Scientist: Which surface of the target, bacterial ribosome hibernation promoting factor, does this 68-residue minibinder cover?

The target sequence is MHSPVMKLILSTHNVTLTKAIEDHIISRINKADHLDRFAIDALVTLEHDHRKAPEKQFCCSMRLAMPGPDLFAEDFERDLYAAIDLVTKKIEQQIRKRHSKYKARKHTEAARTKRRRQESGI

The starting binder is QGVVVLPIEETGDPNIPVPAYNPDEMFESPDPEAFAGRVLEALRDSPRLQRLFLRHFELEERRYEREQ

A model of the two together, with the target as the first chain:
């Protein structure tokens, strides 16, 4: 098999990491469209903060290193699994938006590339 | 296509999890920079993951210092 493998770092604060939590994260990432199309690496953070309101005590954040700028999402929920699910959905939405901009940019690039490169830092 | 969950132990095999780490445990160790160095060495084949880890290390260091 010659496919790239997404690599993850998990970081926890006041959360006991269990096999069930790991499996849940892996399952959601595997079901997310487009996450596996690129050689992507991710850092996922899980936190339980008793000082927050009950409906926001569990935090999940995910930062993806991919071609172009990093993607980042976080969510605060009453339940850790809900936070993981919603962050994964937010990341998937950002990936879809980036694909849409890439397709639109190819059309615009055909009109612009050779004659008018005014800005750098793309 | 596979996804690797990274436990605390070092690995070069994509099917073996690399360890999750606890930032408080890292900053309570005798030498947090040496701890971070071992993580970076385990990640030598993934520059993007090293960058994510370094950003995370810096943020967690500031968090740890504020909470002391």
């Amino acid at each position: 098999m010659h496919s790239p493998v997404m690599k993850l770092i998990l970081s926890t604060h006041n959360v006991t990491l269990t096999k069930a939590i790991e499996d849940h994260i892996i399952s959601r990432i595997n079901k997310a469209d487009h996450l596996d199309r690129f050689a992507i690496d991710a850092l996922v953070t899980l936190e339980h903060d008793h000082r927050k309101a009950p409906e926001k005590q569990f935090c999940c954040s995910m930062r993806l290193a991919m071609p172009g700028p990093d993607l980042f999402a976080e969510d605060f929920e009453r339940d850790l699994y809900a936070a993981i699910d919603l962050v994964t959905k937010k990341i998937e939405q950002q990936i879809r938006k980036r694909h849409s901009k890439y397709k639109a940019r190819k059309h615009t690039e055909a009109a612009r590339t050779k004659r008018r490169r005014q800005e750098s830092g793309i | 296509q596979g996804v690797v969950v990274l436990p605390i132990e070092e690995t070069g095999d994509p099917n073996i999890p690399v360890p999750a780490y606890n930032p408080d445990e890292m900053f309570e160790s005798p030498d947090p920079e040496a701890f971070a160095g071992r993580v970076l060495e385990a990640l030598r084949d993934s520059p993007r993951l090293q960058r994510l880890f370094l950003r995370h290390f810096e943020l967690e260091e500031r968090r740890y210092e504020r909470e002391q």

Colleague: It covers an edge and a face of the target's sheet. Binder strands pair with the backbone of target Met6, Leu8 and Leu10, while the binder's third helix lies across target Asp41, Leu43 and Ala65. All structures and effects on binding here come from computation, not measurement.

Scientist: What does Arg48 to Tyr, in that helix, do?

Colleague: The modelled interface deteriorates. Arginine forms a salt bridge with target Asp41 and a hydrogen bond to the backbone of target Ala39. The variant cannot be placed reliably, but losing the charge is a plausible cause.

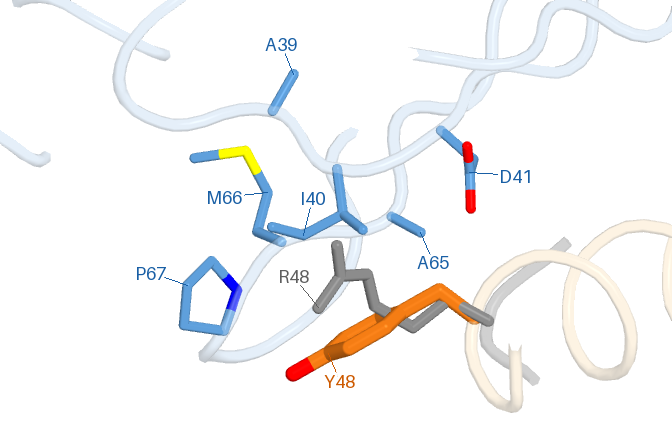
Arg48 to Tyr, with the old side chain gray, the new one orange and target residues, including Ala39 and Asp41, blue. These views use one predicted model apiece and draw its polar contacts as dashes; the text counts only contacts that most of the models share.

Scientist: And Leu52 to Phe with Glu67 to Phe, in the same helix?

Colleague: Predicted binding is far worse, with no dependable pose. Leu52 nestles among target Asp41, Ala42, Leu43, Arg63 and Ala65, where a ring may be too bulky. Glu67 only grazes target Arg51, though either substitution could contribute.

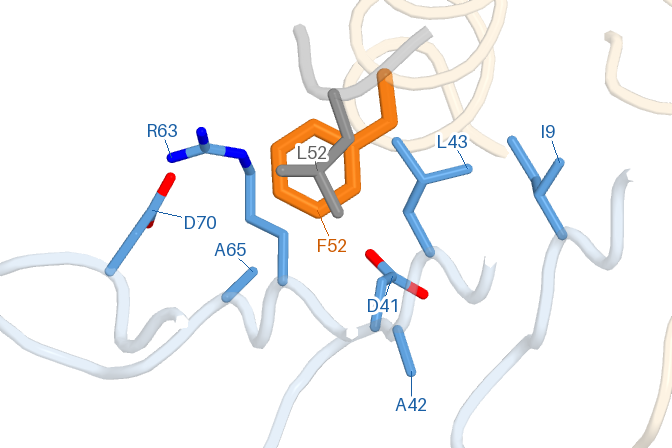
Leu52 to Phe, with target Asp41, Leu43, Arg63 and Ala65.

Scientist: What about Leu52 to Thr alone?

Colleague: That is also predicted to bind far worse, and its placement is uncertain. Threonine is shorter and more polar, so this patch probably suits leucine's particular size and greasiness.

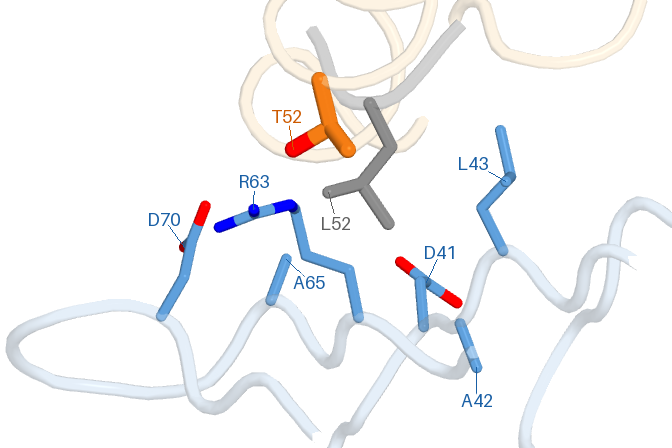
Leu52 to Thr, laid onto the earlier pose beside target Leu43, Arg63 and Ala65.

Scientist: How does Asp24 to Gln fare, in the first helix?

Colleague: The modelled interface improves, making this the baseline, the design that further trials build on. Aspartate has no lasting contact, whereas glutamine brushes target His13. The benefit may be indirect, as binder Ile8 now meets target Ile9 and binder Tyr21 meets target Ser11.

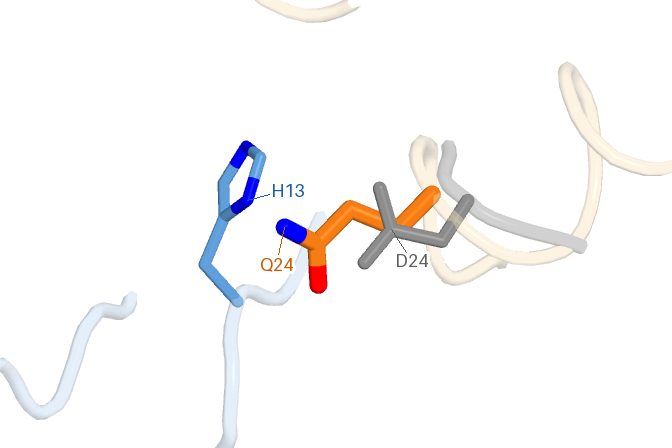
Asp24 to Gln, with target His13.

Scientist: Take Leu6 to Arg, in the first strand, with Leu52 to Pro.

Colleague: The modelled interface deteriorates sharply, leaving no trustworthy pose. In the baseline, Leu6 rests against target Lys7 and pairs with the backbone of target Leu8. Proline would forfeit much of Leu52's packing and could kink the helix, but the effects cannot be separated.

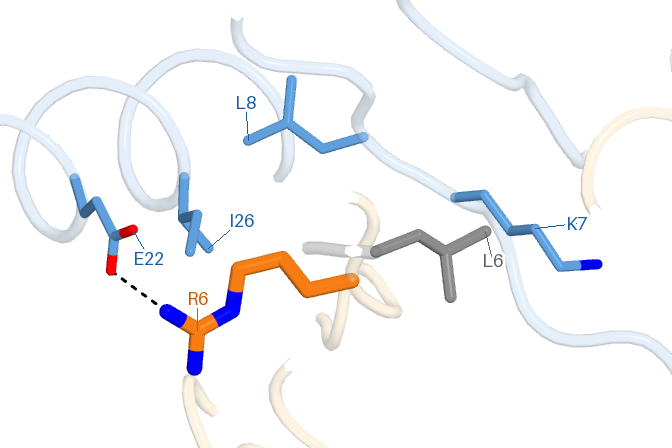
Leu6 to Arg, with target Lys7 and Leu8.

Scientist: What of Val4 to Leu in the first strand and His56 to Asn in the third helix?

Colleague: They are predicted to bind worse. The binder shifts, and position 4 pairs with target Leu10 instead of Met6 and Leu8. Asparagine keeps histidine's contact with target Leu43 but lacks its hydrogen bond to target Ser11.

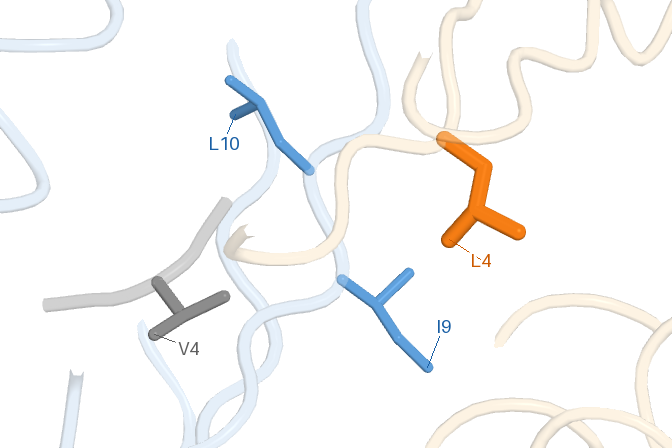
Val4 to Leu near target Ile9 and Leu10, with the old binder laid onto the new pose.

Scientist: And Glu60 to Ser, further along that helix?

Colleague: Expected binding is much worse. Glutamate lies against target His13 and hydrogen-bonds to it. Serine is probably too short to reach, although the variant has no reliable pose to confirm that.

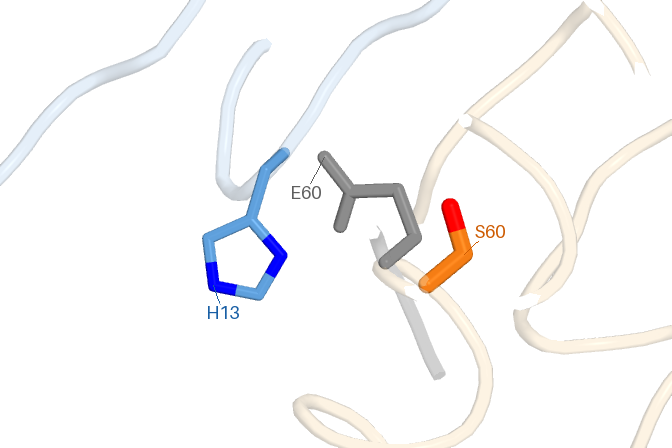
Glu60 to Ser, with target His13.

Scientist: What happens with Ala20 to Ser and Tyr21 to His, in the second strand?

Colleague: The modelled interface deteriorates greatly. In the baseline, Ala20 touches target Leu10, while Tyr21 covers target Ile9 and Ser11 and pairs with the backbone of target Leu10 and Thr12. Neither replacement holds a contact, and the binder moves. This stretch may need its nonpolar surface.

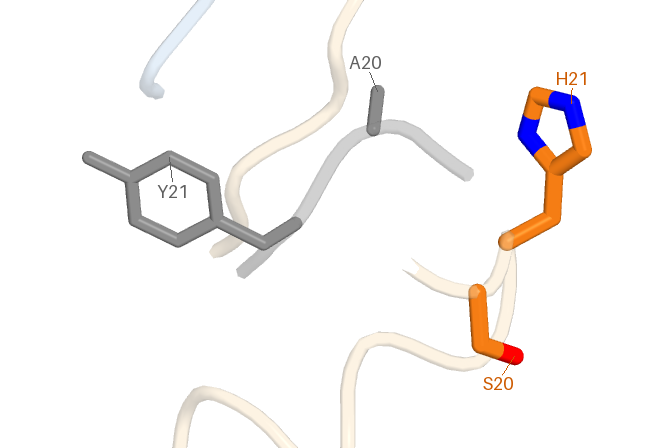
Ala20 to Ser and Tyr21 to His, with the old binder laid onto the new pose and no target residue close enough to draw.

Scientist: How about binder Leu43 to Val, in the second helix, with His56 to Leu?

Colleague: This trial is predicted to bind worse, in a shifted pose. Valine loses a faint contact with target Ile9. Leu56 still meets target Leu43 but cannot hydrogen-bond to target Ser11. Asn56 also lacks that bond, which suggests it matters, though neither trial isolates it.

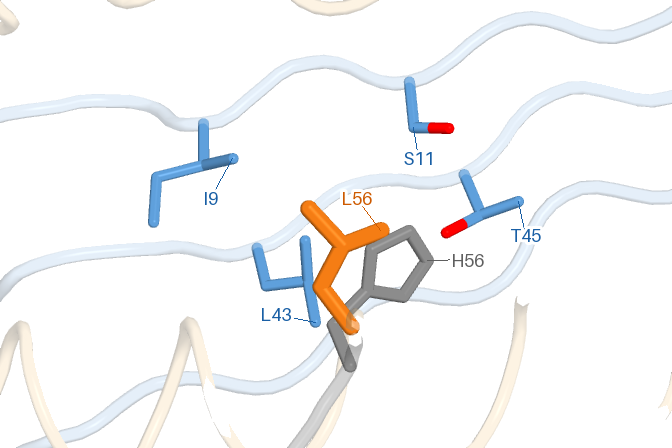
His56 to Leu, with target Ser11 and Leu43.

Scientist: And Asn22 to Asp, in the loop after the second strand?

Colleague: The modelled interface deteriorates. Both residues merely skim target Thr12, so the contacts do not explain why.

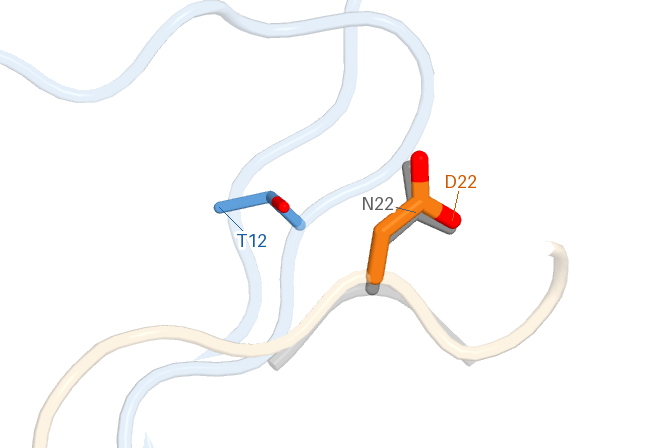
Asn22 to Asp, with target Thr12.

Scientist: What comes of Val4 to Ala with Glu60 to Asp?

Colleague: Predicted binding is far worse, and the binder cannot be placed with confidence. Alanine offers less than valine to pack against target Val5, and aspartate keeps the charge but may fall short of target His13. Either could be responsible.

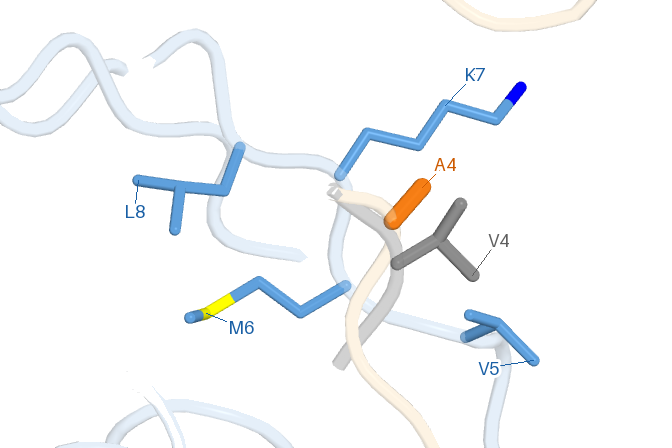
Val4 to Ala, with target Val5 through Leu8.

Scientist: Consider Ile8 to Tyr, in a loop, with Leu49 to Ala, in the third helix.

Colleague: The pair is predicted to bind better and joins the baseline. Both positions give up target Ile9, with Tyr8 making no steady contact and Ala49 still touching target Lys7 and Asp41. Target Lys7 gains packing from binder Leu43 and a salt bridge with binder Asp45. Alanine may make room for this, but the credit belongs to the pair.

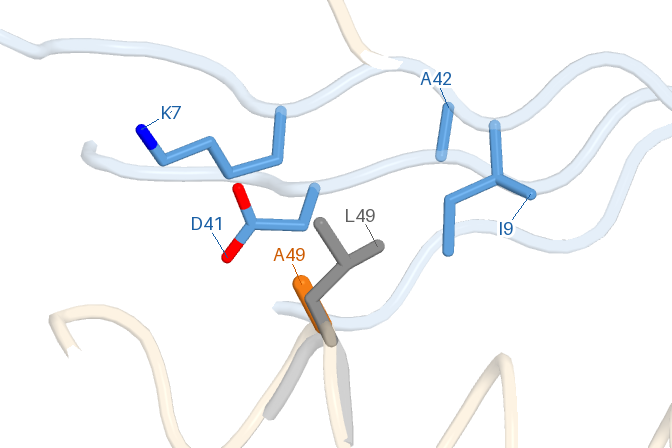
Leu49 to Ala, with target Lys7, Ile9 and Asp41.

Scientist: And Ser46 to Thr, in the loop before the third helix?

Colleague: The modelled interface deteriorates severely. Threonine stays against target Lys7 but loses serine's hydrogen bond to target Asp41. Binder Asp45's salt bridge and binder His56's bond to target Ser11 also go. Perhaps the extra methyl group crowds a tight spot.

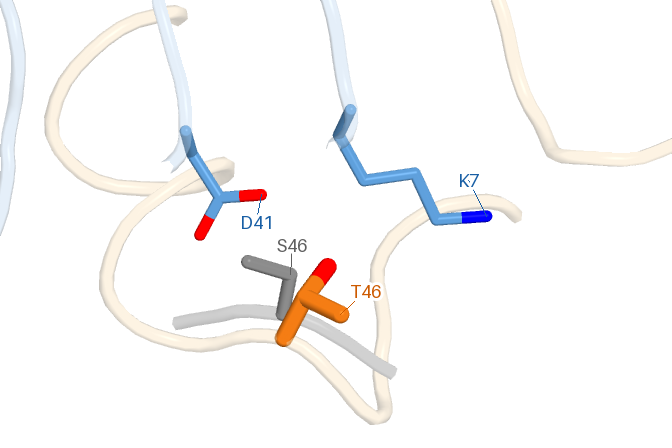
Ser46 to Thr, with target Lys7 and Asp41.

Scientist: What about Pro17 to Ala with Pro19 to Val, in the second strand?

Colleague: Predicted binding is far better, and both enter the baseline. Neither proline has a stable contact, but Ala17 pairs with the backbone of target Met6 and Leu8, and Val19 with that of target Leu8 and Leu10. Proline lacks an amide hydrogen, so replacing it probably lets this strand extend the target's sheet. The pose shifts: binder Leu6 releases target Leu8, while binder Asp13 bonds to target Asn30 and binder Asn15 to target Met6.

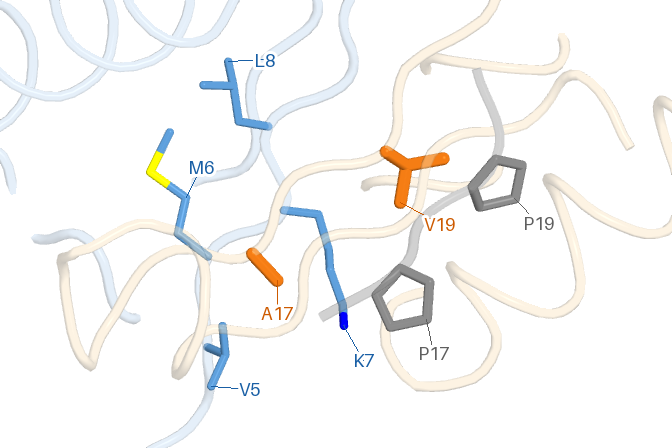
Pro17 to Ala and Pro19 to Val near target Val5 through Leu8, with the old binder laid onto the new pose.

Scientist: How do Glu10 to His, in a loop, and binder Arg63 to Leu, in the third helix, fare?

Colleague: Together they are predicted to bind worse. Position 10 trades a backbone hydrogen bond to target Lys19 for a glancing contact. Leucine loses arginine's packing on target His13 and its salt bridge with target Glu47, a likely cost.

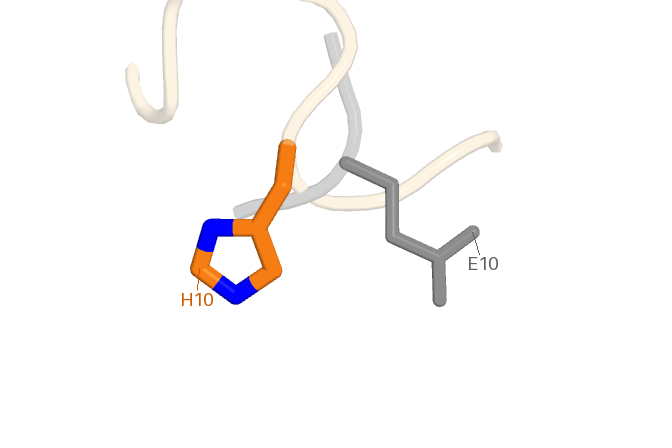
Glu10 to His, with no target residue close enough to draw.

Scientist: And Pro14 to Gln, in a loop, with binder Arg51 to Phe, in the third helix?

Colleague: The modelled interface deteriorates. Proline skims target His2 and Val5, whereas glutamine settles on target Asn30, which loses its bond to binder Asp13. Phenylalanine cannot keep arginine's salt bridge with target Asp70. Both losses may count.

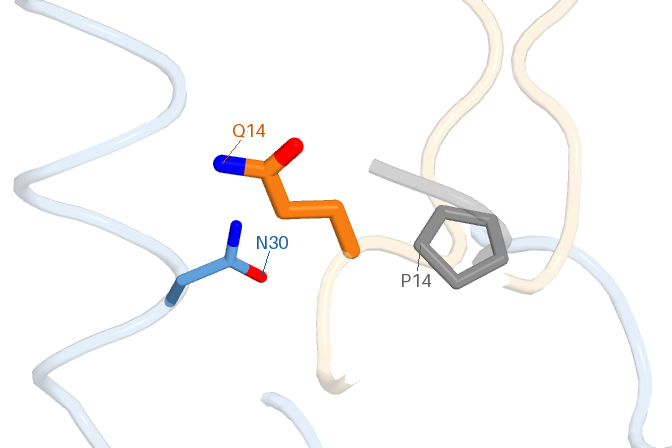
Pro14 to Gln near target Asn30, with the old binder laid onto the new pose.

Scientist: Which design ranks highest overall?

Colleague: The one carrying Ile8 to Tyr, Pro17 to Ala, Pro19 to Val, Asp24 to Gln and Leu49 to Ala. It is predicted to bind far better than the start, with a confidently modelled interface.

Its sequence is QGVVVLPYEETGDPNIAVVAYNPQEMFESPDPEAFAGRVLEALRDSPRAQRLFLRHFELEERRYEREQ

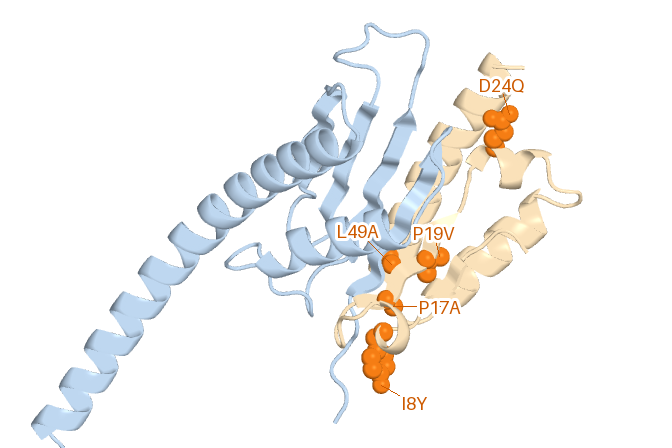
The final complex, with the target pale blue, the binder pale orange and side chains that differ from the start as orange spheres.

Scientist: So what does this target want from a binder?

Colleague: The predictions favor a strand that pairs with the target's edge from Met6 to Thr12. That means nonpolar residues with free backbone amides at binder positions 17 and 19, followed by Ala20 and an aromatic Tyr21. Around target Lys7 and Asp41, they favor the binder's acidic Asp45 and small Ser46, with alanine sufficient at 49.

On the sheet's face, they favor binder Leu52 flanked by polar side chains: His56 for target Ser11, Glu60 for target His13, and arginines at 48, 51 and 63 for target Asp41, Asp70 and Glu47. Several of these preferences rest on paired substitutions. The predictions argue against prolines in the pairing strand, resizing binder Leu52, enlarging Ser46, shortening Glu60 or removing those arginines' charges.